Scientist: The target is the DUF1311 domain-containing protein from Synechococcus sp. HK01-R, with the sequence: MRQLLIVGALALVPQPAAAQPARIQCPGATTPQMRYCAAKSWEQSDAQLRQKVGKRLMEQWHEATKALCSYAYAPYKDGTIYPQMVVGCDDRLNRALLKEFRRRASP

The starting nanobody, numbered sequentially along its chain, is: QVQLQESGGGLVQPGGSLRLSCAASGDIDDIARLGWYRQSPGKQRELVATIFLRAGPFHVYSVKGRFTISRENAKNAWYLQMNSLKPEDTGVYYCHARLFSGRNSWGQGTQVTVSS

Predicted complex (target, then binder):
Amino acid sequence: MRQLLIVGALALVPQPAAAQPARIQCPGATTPQMRYCAAKSWEQSDAQLRQKVGKRLMEQWHEATKALCSYAYAPYKDGTIYPQMVVGCDDRLNRALLKEFRRRASP
Amino acid sequence: QVQLQESGGGLVQPGGSLRLSCAASGDIDDIARLGWYRQSPGKQRELVATIFLRAGPFHVYSVKGRFTISRENAKNAWYLQMNSLKPEDTGVYYCHARLFSGRNSWGQGTQVTVSS
Repeated sequence: MRQLLIVGALALVPQPAAAQPARIQCPGATTPQMRYCAAKSWEQSDAQLRQKVGKRLMEQWHEATKALCSYAYAPYKDGTIYPQMVVGCDDRLNRALLKEFRRRASP
Repeated sequence: QVQLQESGGGLVQPGGSLRLSCAASGDIDDIARLGWYRQSPGKQRELVATIFLRAGPFHVYSVKGRFTISRENAKNAWYLQMNSLKPEDTGVYYCHARLFSGRNSWGQGTQVTVSS
């Protein structure tokens, strides 16, 4: 008996597809919610960049952006919003790099 | 692909504690964030807590201060420490991973029942 199609054909399979995660409304009203929303935005830009950049360069990019964004926001490192400042910086750098790739693809 | 396996569920008295574990295998370097969701009877699956690669942990308001998510990178595992459990915490708990590709990976779920 072939079981192969169940995994693919049932992407709407009851447990994952039928259940909807609790939603956090962005940009968020509280510090934890704002951090959640900034992180979600970074995940989106990171996913897009990975479609254009190989794994080795992505690892170097992650190291560089983390270090530079941490440096840029160092005066705020003891504050409660520091994590979302850094991840927001990471996200903006990703999107700047994506703009360069889009420019080349659609001159 | 990432495979997830939960453990640690069970029956516990109100006020008690449980620690859920999730073991991850496969392409674990592809994980962008990880977490725990739960589904109470008759309700939709809801986020409980998650760890973002870049932003760290987040806990929903209803469990903040009682539940703690943590990650053990050396074992490719993450945990949900659940303290001060209430009957309303009863449900099936699923470990979750969001991959950089945008795909979600789910465990099969572990039952947590809080009753006297």

Colleague: All structures and binding outcomes here are computed predictions, with no measurements behind them.

Scientist: Following F52Y/F58E in CDR2, how does the binder compare with the starting design, our first template?

Colleague: It is predicted to bind worse. The substitutions add a hydroxyl to one ring and replace another with an acid. Neither design has a reliable placement on the target, so contacts cannot explain the difference.

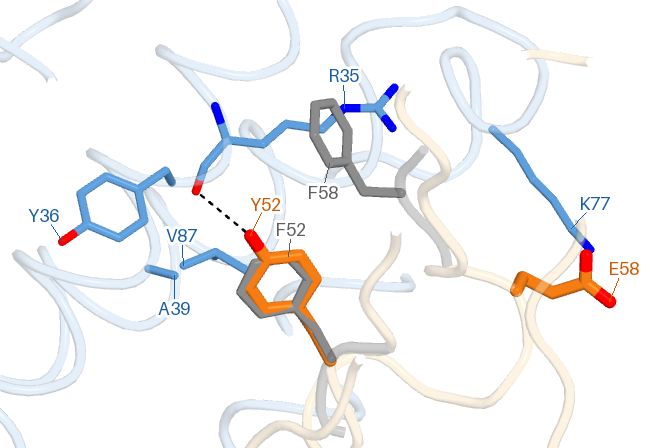
F52Y/F58E near target R35, Y36, A39 and V87, with the earlier binder overlaid on the mutant's pose, old side chains gray, new ones orange and target residues blue. These views use one predicted model apiece and draw its polar contacts as dashes; the discussion ignores those that don't recur across predictions.

Scientist: Would A55L/F100A be preferred over the template?

Colleague: Yes, it is predicted to bind better and becomes the template. The binder now takes a definite position, with L55 nestled among target R35, A39, P83 and V87, and A100 in CDR3 against target R50. Leucine plausibly anchors a largely nonpolar patch that alanine cannot fill, though either substitution could be responsible.

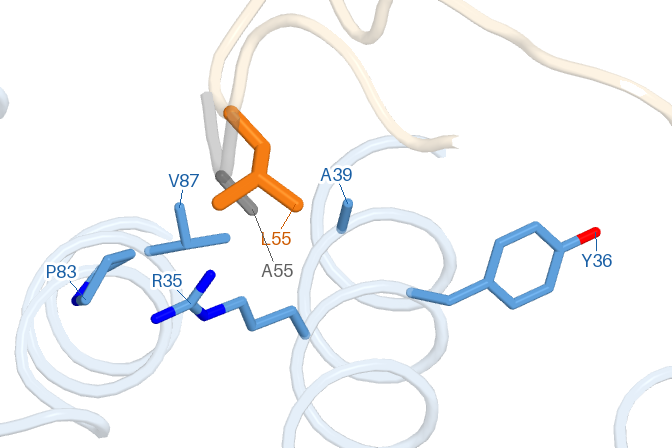
A55L beside target R35, Y36, A39, P83 and V87.

Scientist: Is F52I/R98Q enhancing, neutral or detrimental for affinity?

Colleague: Strongly detrimental in the prediction, with no dependable docking. In the template, binder F52 lies across target Y36, A39, K40 and E43, while binder R98 grazes that glutamate. Losing the ring's broad surface or the nearby positive charge may be the cause.

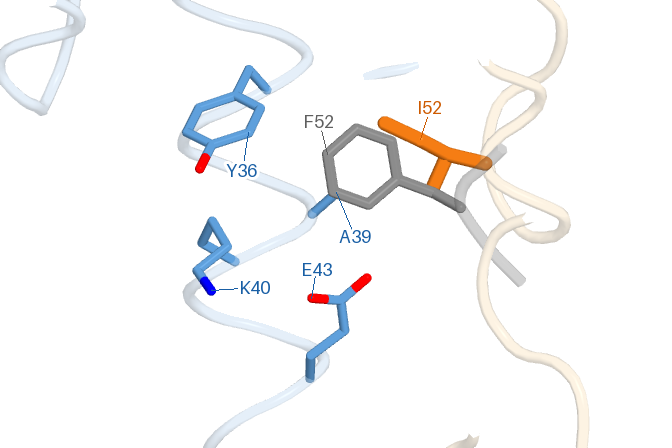
F52I beside target Y36, A39, K40 and E43.

Scientist: How does R33E/R54Q/F58Y compare with the template?

Colleague: Predicted binding is far worse, and its placement is uncertain. Binder R33 had a salt bridge to target E43, which a glutamate would probably repel. Binder R54 had a salt bridge to target D90 and hydrogen bonds to target T65 and the H62 backbone. Binder F58, previously against target I24, P32 and Y36, also changes, so the blame cannot be assigned.

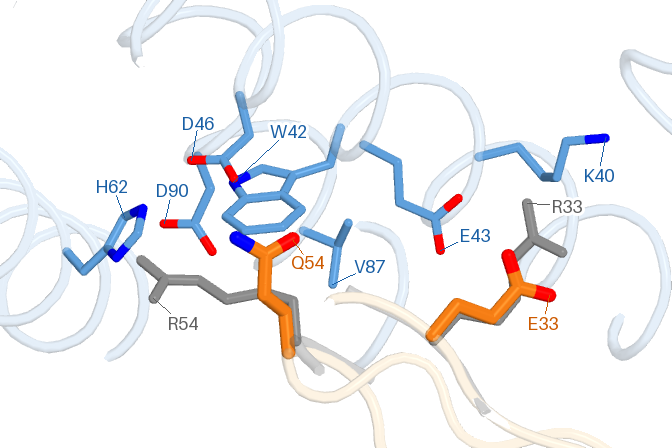
R54Q and R33E overlaid on the earlier pose, near target K40, W42, E43, H62 and D90.

Scientist: Would R33S/A100L be a better choice for engaging the target?

Colleague: No, the template is expected to bind better. The mutant has no clear binding position. Serine gives up the salt bridge to target E43, and leucine may crowd the spot where binder A100 meets target R50.

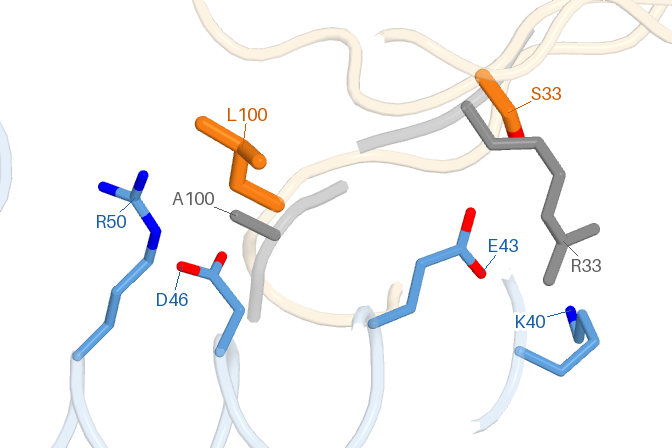
A100L and R33S with target K40, E43, D46 and R50.

Scientist: How would you classify I28V/F52T/R54V?

Colleague: Strongly enhancing for predicted affinity, and this is the new template. Binder T52 keeps only target A39 of the ring's former partners. Binder V54 sits against target A39, W42 and V87, giving up arginine's salt bridge and hydrogen bonds. Binder position 28 makes no lasting contact either way.

The binder also shifts: its T50 reaches target Y36, and its L55 adds target A38 and Q84. Binder R33 escapes a close like-charge encounter with target K40, although binder D30 loses a salt bridge to target R50 and binder L53 leaves target W42. My inference is that smaller side chains let CDR2 seat more snugly, outweighing those losses.

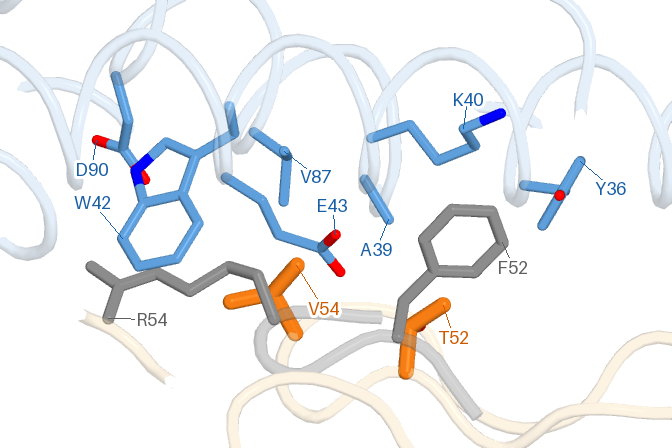
R54V and F52T with target Y36, A39, W42, E43, V87 and D90.

Scientist: Following L55F/F58W, how does binding compare?

Colleague: It is modelled as far worse. Binder F55 keeps leucine's partners, while W58 stays on target I24, P32 and Y36 but loses Q33. The binder moves, bringing its A32 against target E43. The larger rings may fit less well while touching much the same surface.

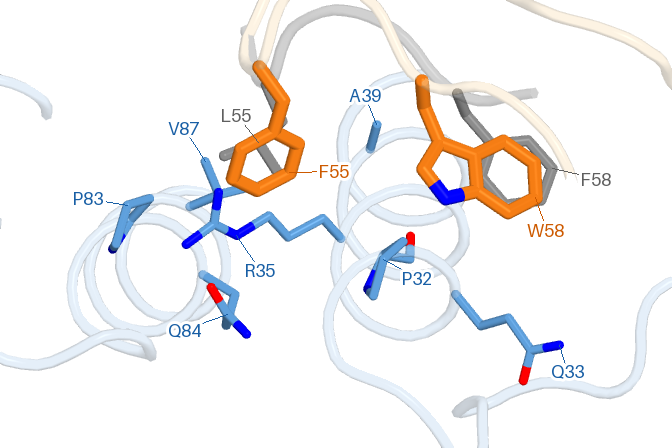
L55F/F58W with target P32, Q33, R35, P83, Q84 and V87.

Scientist: Would R33F/T52R be preferred over the template?

Colleague: No, predictions favor the template by a wide margin, and the mutant finds no convincing position. Phenylalanine cannot replace the salt bridge to target E43. Arginine puts a long, charged chain where binder T52 met target A39, possibly too near the positive target K40.

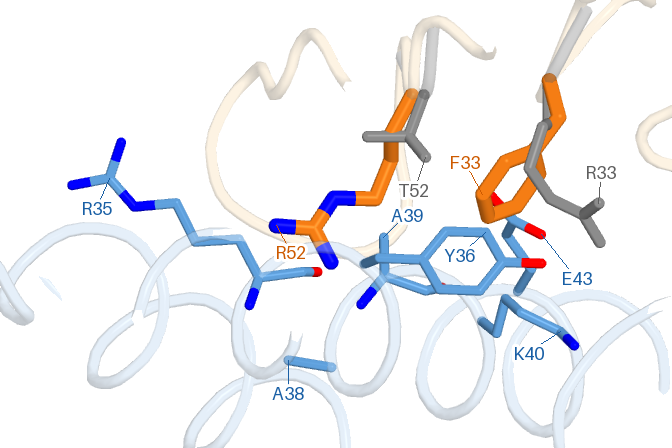
R33F/T52R overlaid on the earlier pose, near target Y36, A39, K40 and E43.

Scientist: Does F58L/R98S enhance affinity, reduce it or leave it alone?

Colleague: It sharply reduces predicted affinity and leaves the docking unresolved. In this template, binder F58 covers target I24, P32, Q33 and Y36, and binder R98 has a salt bridge to target E43. The mutant removes both a flat aromatic face and a charge pair, and either could matter.

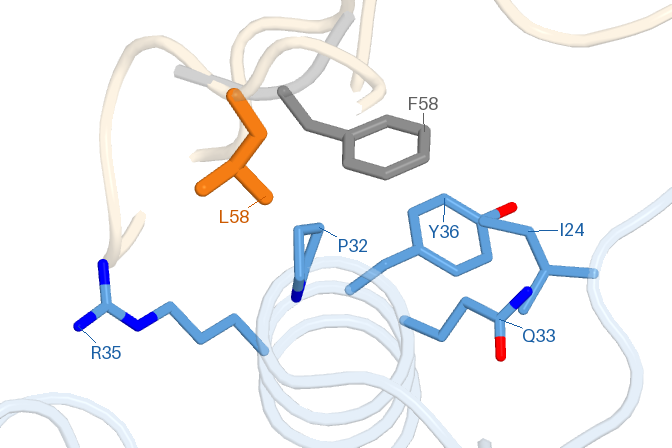
F58L beside target I24, P32, Q33, R35 and Y36.

Scientist: How does T50L/L55Q fare against the template?

Colleague: It is expected to bind far worse, with no trustworthy placement. Binder T50 rested on target Y36, where leucine may be too bulky. Glutamine brings a polar amide to the patch around target P83 and V87, where it would probably shed water without compensating hydrogen bonds.

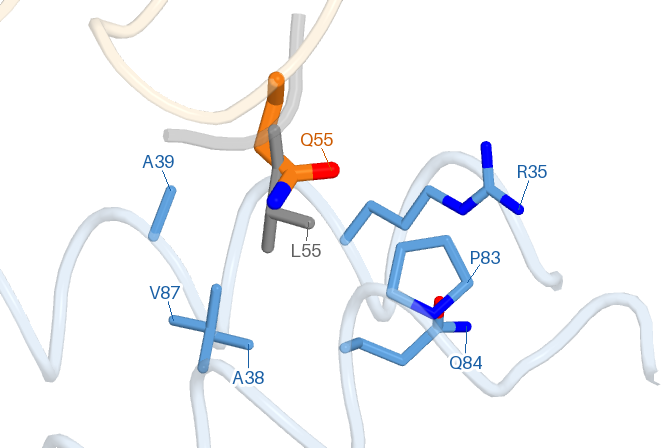
L55Q overlaid on the earlier pose, near target R35, A38, A39, P83, Q84 and V87.

Scientist: Would you choose L55F/F58Y over the template?

Colleague: No, the template is predicted to bind far better. Yet binder F55 loses only target A38, and binder Y58 keeps all of phenylalanine's partners, so the contacts hardly explain so large a drop. Both mutants carrying L55F fare badly, which suggests a shape mismatch, but both also alter binder F58.

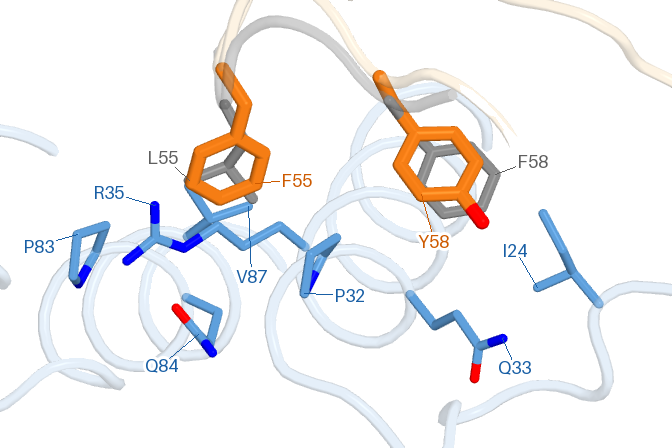
L55F/F58Y with target I24, P32, Q33, R35, P83 and V87.

Scientist: Which way does A32L/T52S move affinity, if at all?

Colleague: Steeply down, by the prediction. Binder A32 only brushed target E43, whereas leucine presses on both W42 and E43. Binder S52, lacking threonine's methyl group, merely skims target A39 and E43. The binder shifts, its T50 leaving target Y36 and its R98 losing the salt bridge to target E43. The added bulk may lever those contacts apart.

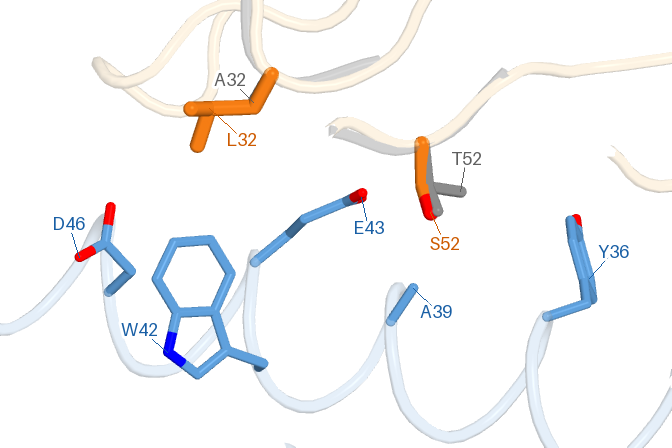
T52S and A32L with target Y36, A39, W42, E43 and D46.

Scientist: After R33E/L55M/F58L, how does the binder compare?

Colleague: Its computed binding is far worse, and it cannot be placed with confidence. The charge facing target E43 is reversed, a more flexible chain replaces leucine near target V87, and the ring against target Y36 is gone. Any of these could contribute.

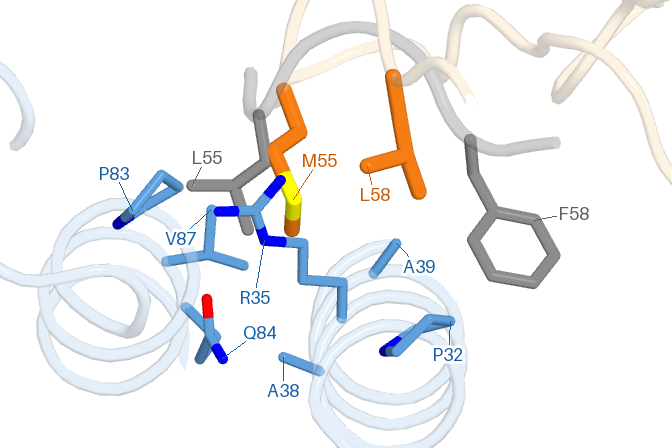
L55M and F58L with target P32, R35, A39, P83 and V87.

Scientist: Is R33H/R98Q preferable to the template?

Colleague: No, the template is expected to bind much better, and the mutant lacks a settled position. Both arginines formed salt bridges with target E43. Glutamine is neutral and histidine mostly so, which suggests that polarity alone cannot stand in for arginine's charge and reach.

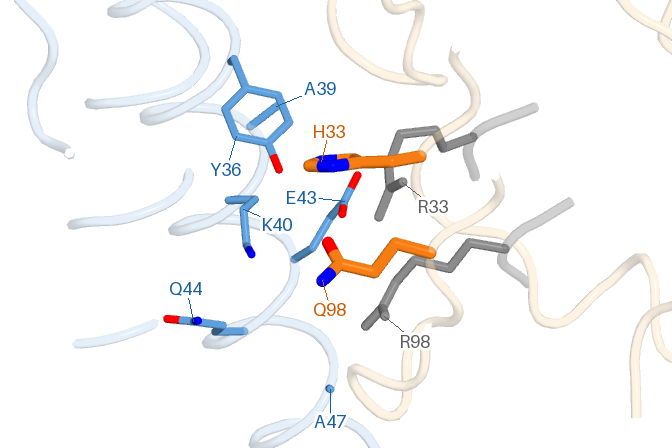
R33H/R98Q with target K40, E43, Q44 and A47.

Scientist: Is T52F/A100F, restoring two starting residues, enhancing, neutral or detrimental?

Colleague: Highly detrimental to modelled affinity. Binder F52 regains target Y36, K40 and E43, and binder F100 reaches target W42 as well as R50. But the binder shifts, so its L55 loses target A38 and Q84 and its R33 leaves target K40. The rings seem to gain local contacts at the expense of the overall fit.

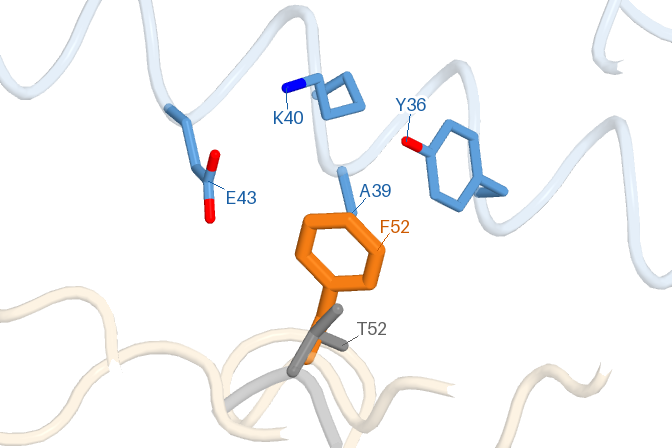
T52F beside target Y36, A39, K40 and E43.

Scientist: Following L53R/S101D, how does binding compare?

Colleague: It is predicted to be better, so this mutant becomes the template. Binder L53 had no stable contact, and R53 lies near target R50, normally an unfavorable pairing. Binder S101 grazed target A47, while D101 also lightly meets target R50. A shift brings binder A32 against target E43. Aspartate may offer some attraction to target R50, but the contacts do not clearly explain the gain.

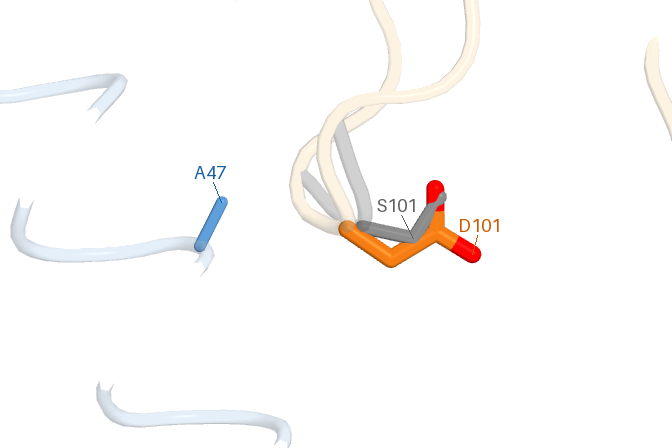
S101D beside target A47.

Scientist: Would L55E/D101L be preferred for engaging the target?

Colleague: No, predicted binding is far stronger for the template, and the mutant has no reliable docking. Glutamate would be costly to bury among target A38, A39, P83 and V87, even with R35 nearby. D101L also removes the negative charge near target R50.

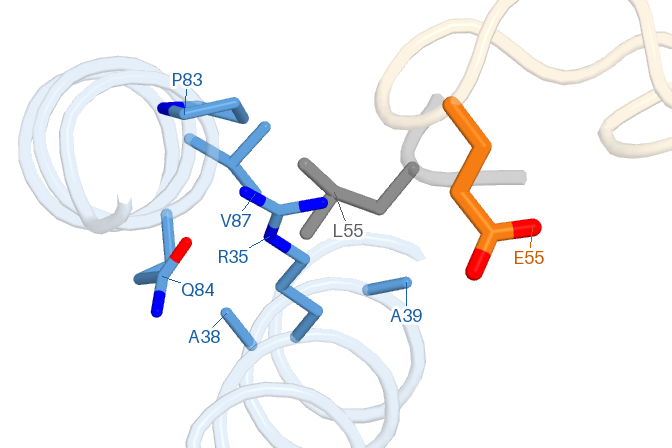
L55E beside target R35, A38, A39, P83, Q84 and V87.

Scientist: How would you classify V54I/L55I/F58R?

Colleague: Severely detrimental in the prediction, with no well-defined complex. The isoleucines stay nonpolar but alter size or branching where binder V54 and L55 share target A39 and V87. Arginine replaces the ring against target I24, P32 and Y36 with a charge. That alone might account for the loss, so the isoleucines cannot be judged separately.

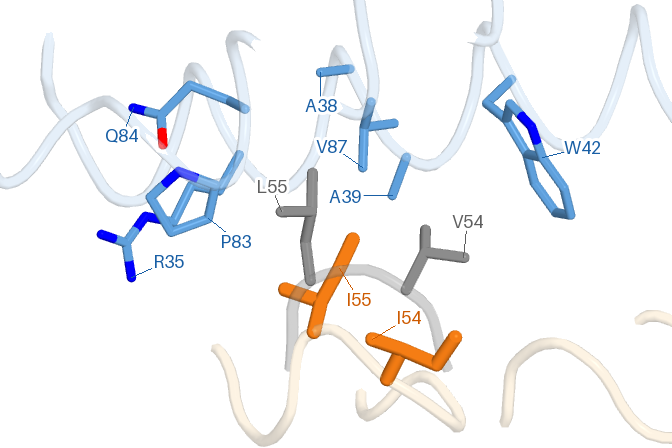
L55I and V54I overlaid on the earlier pose, near target R35, A39, W42, P83 and V87.

Scientist: How does T52L/L55E compare with the template?

Colleague: It is predicted to bind far worse, and its position is again uncertain. Leucine may overfill the space that binder T52 occupies beside target A39, and glutamate again puts a charge where binder L55 covered a mostly nonpolar patch.

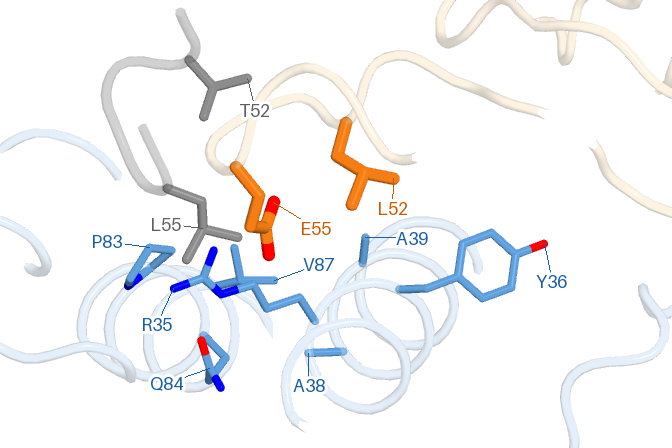
L55E and T52L with target R35, Y36, A39, P83 and V87.

Scientist: Which design is best overall?

Colleague: The one carrying I28V/F52T/L53R/R54V/A55L/F100A/S101D. It has a confidently modelled interface and is predicted to bind far better than the start. Its sequence is: QVQLQESGGGLVQPGGSLRLSCAASGDVDDIARLGWYRQSPGKQRELVATITRVLGPFHVYSVKGRFTISRENAKNAWYLQMNSLKPEDTGVYYCHARLADGRNSWGQGTQVTVSS

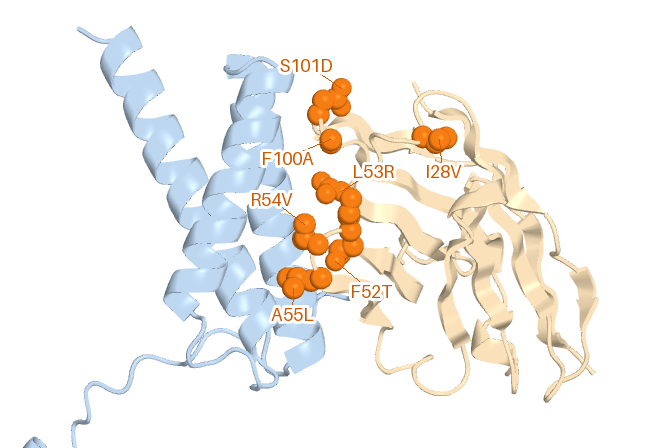
The whole final complex, with the target pale blue, the binder pale orange and side chains that differ from the start as orange spheres.

Scientist: So what does this target want from a binder?

Colleague: Every mutant combines substitutions, so individual roles are inferred. The predictions favor a compact, largely nonpolar CDR2: leucine at 55 among target R35, A38, A39, P83, Q84 and V87, valine at 54 against target W42, and a small threonine at 52 over target A39. They favor phenylalanine at 58 across target I24, P32, Q33 and Y36, with binder L47 and T50 also meeting that tyrosine.

They also favor arginines at binder 33 and 98, both paired with target E43, and alanines at binder 32 and 100. Binder R53 and D101, near target R50, are favored together for less clear reasons.

The predictions argue against polar, charged or aromatic residues at binder 55, replacing its F58, removing either arginine facing target E43, and adding bulk at binder 32, 52 or 100. Here a larger side chain can touch more of the target and still come with weaker predicted binding.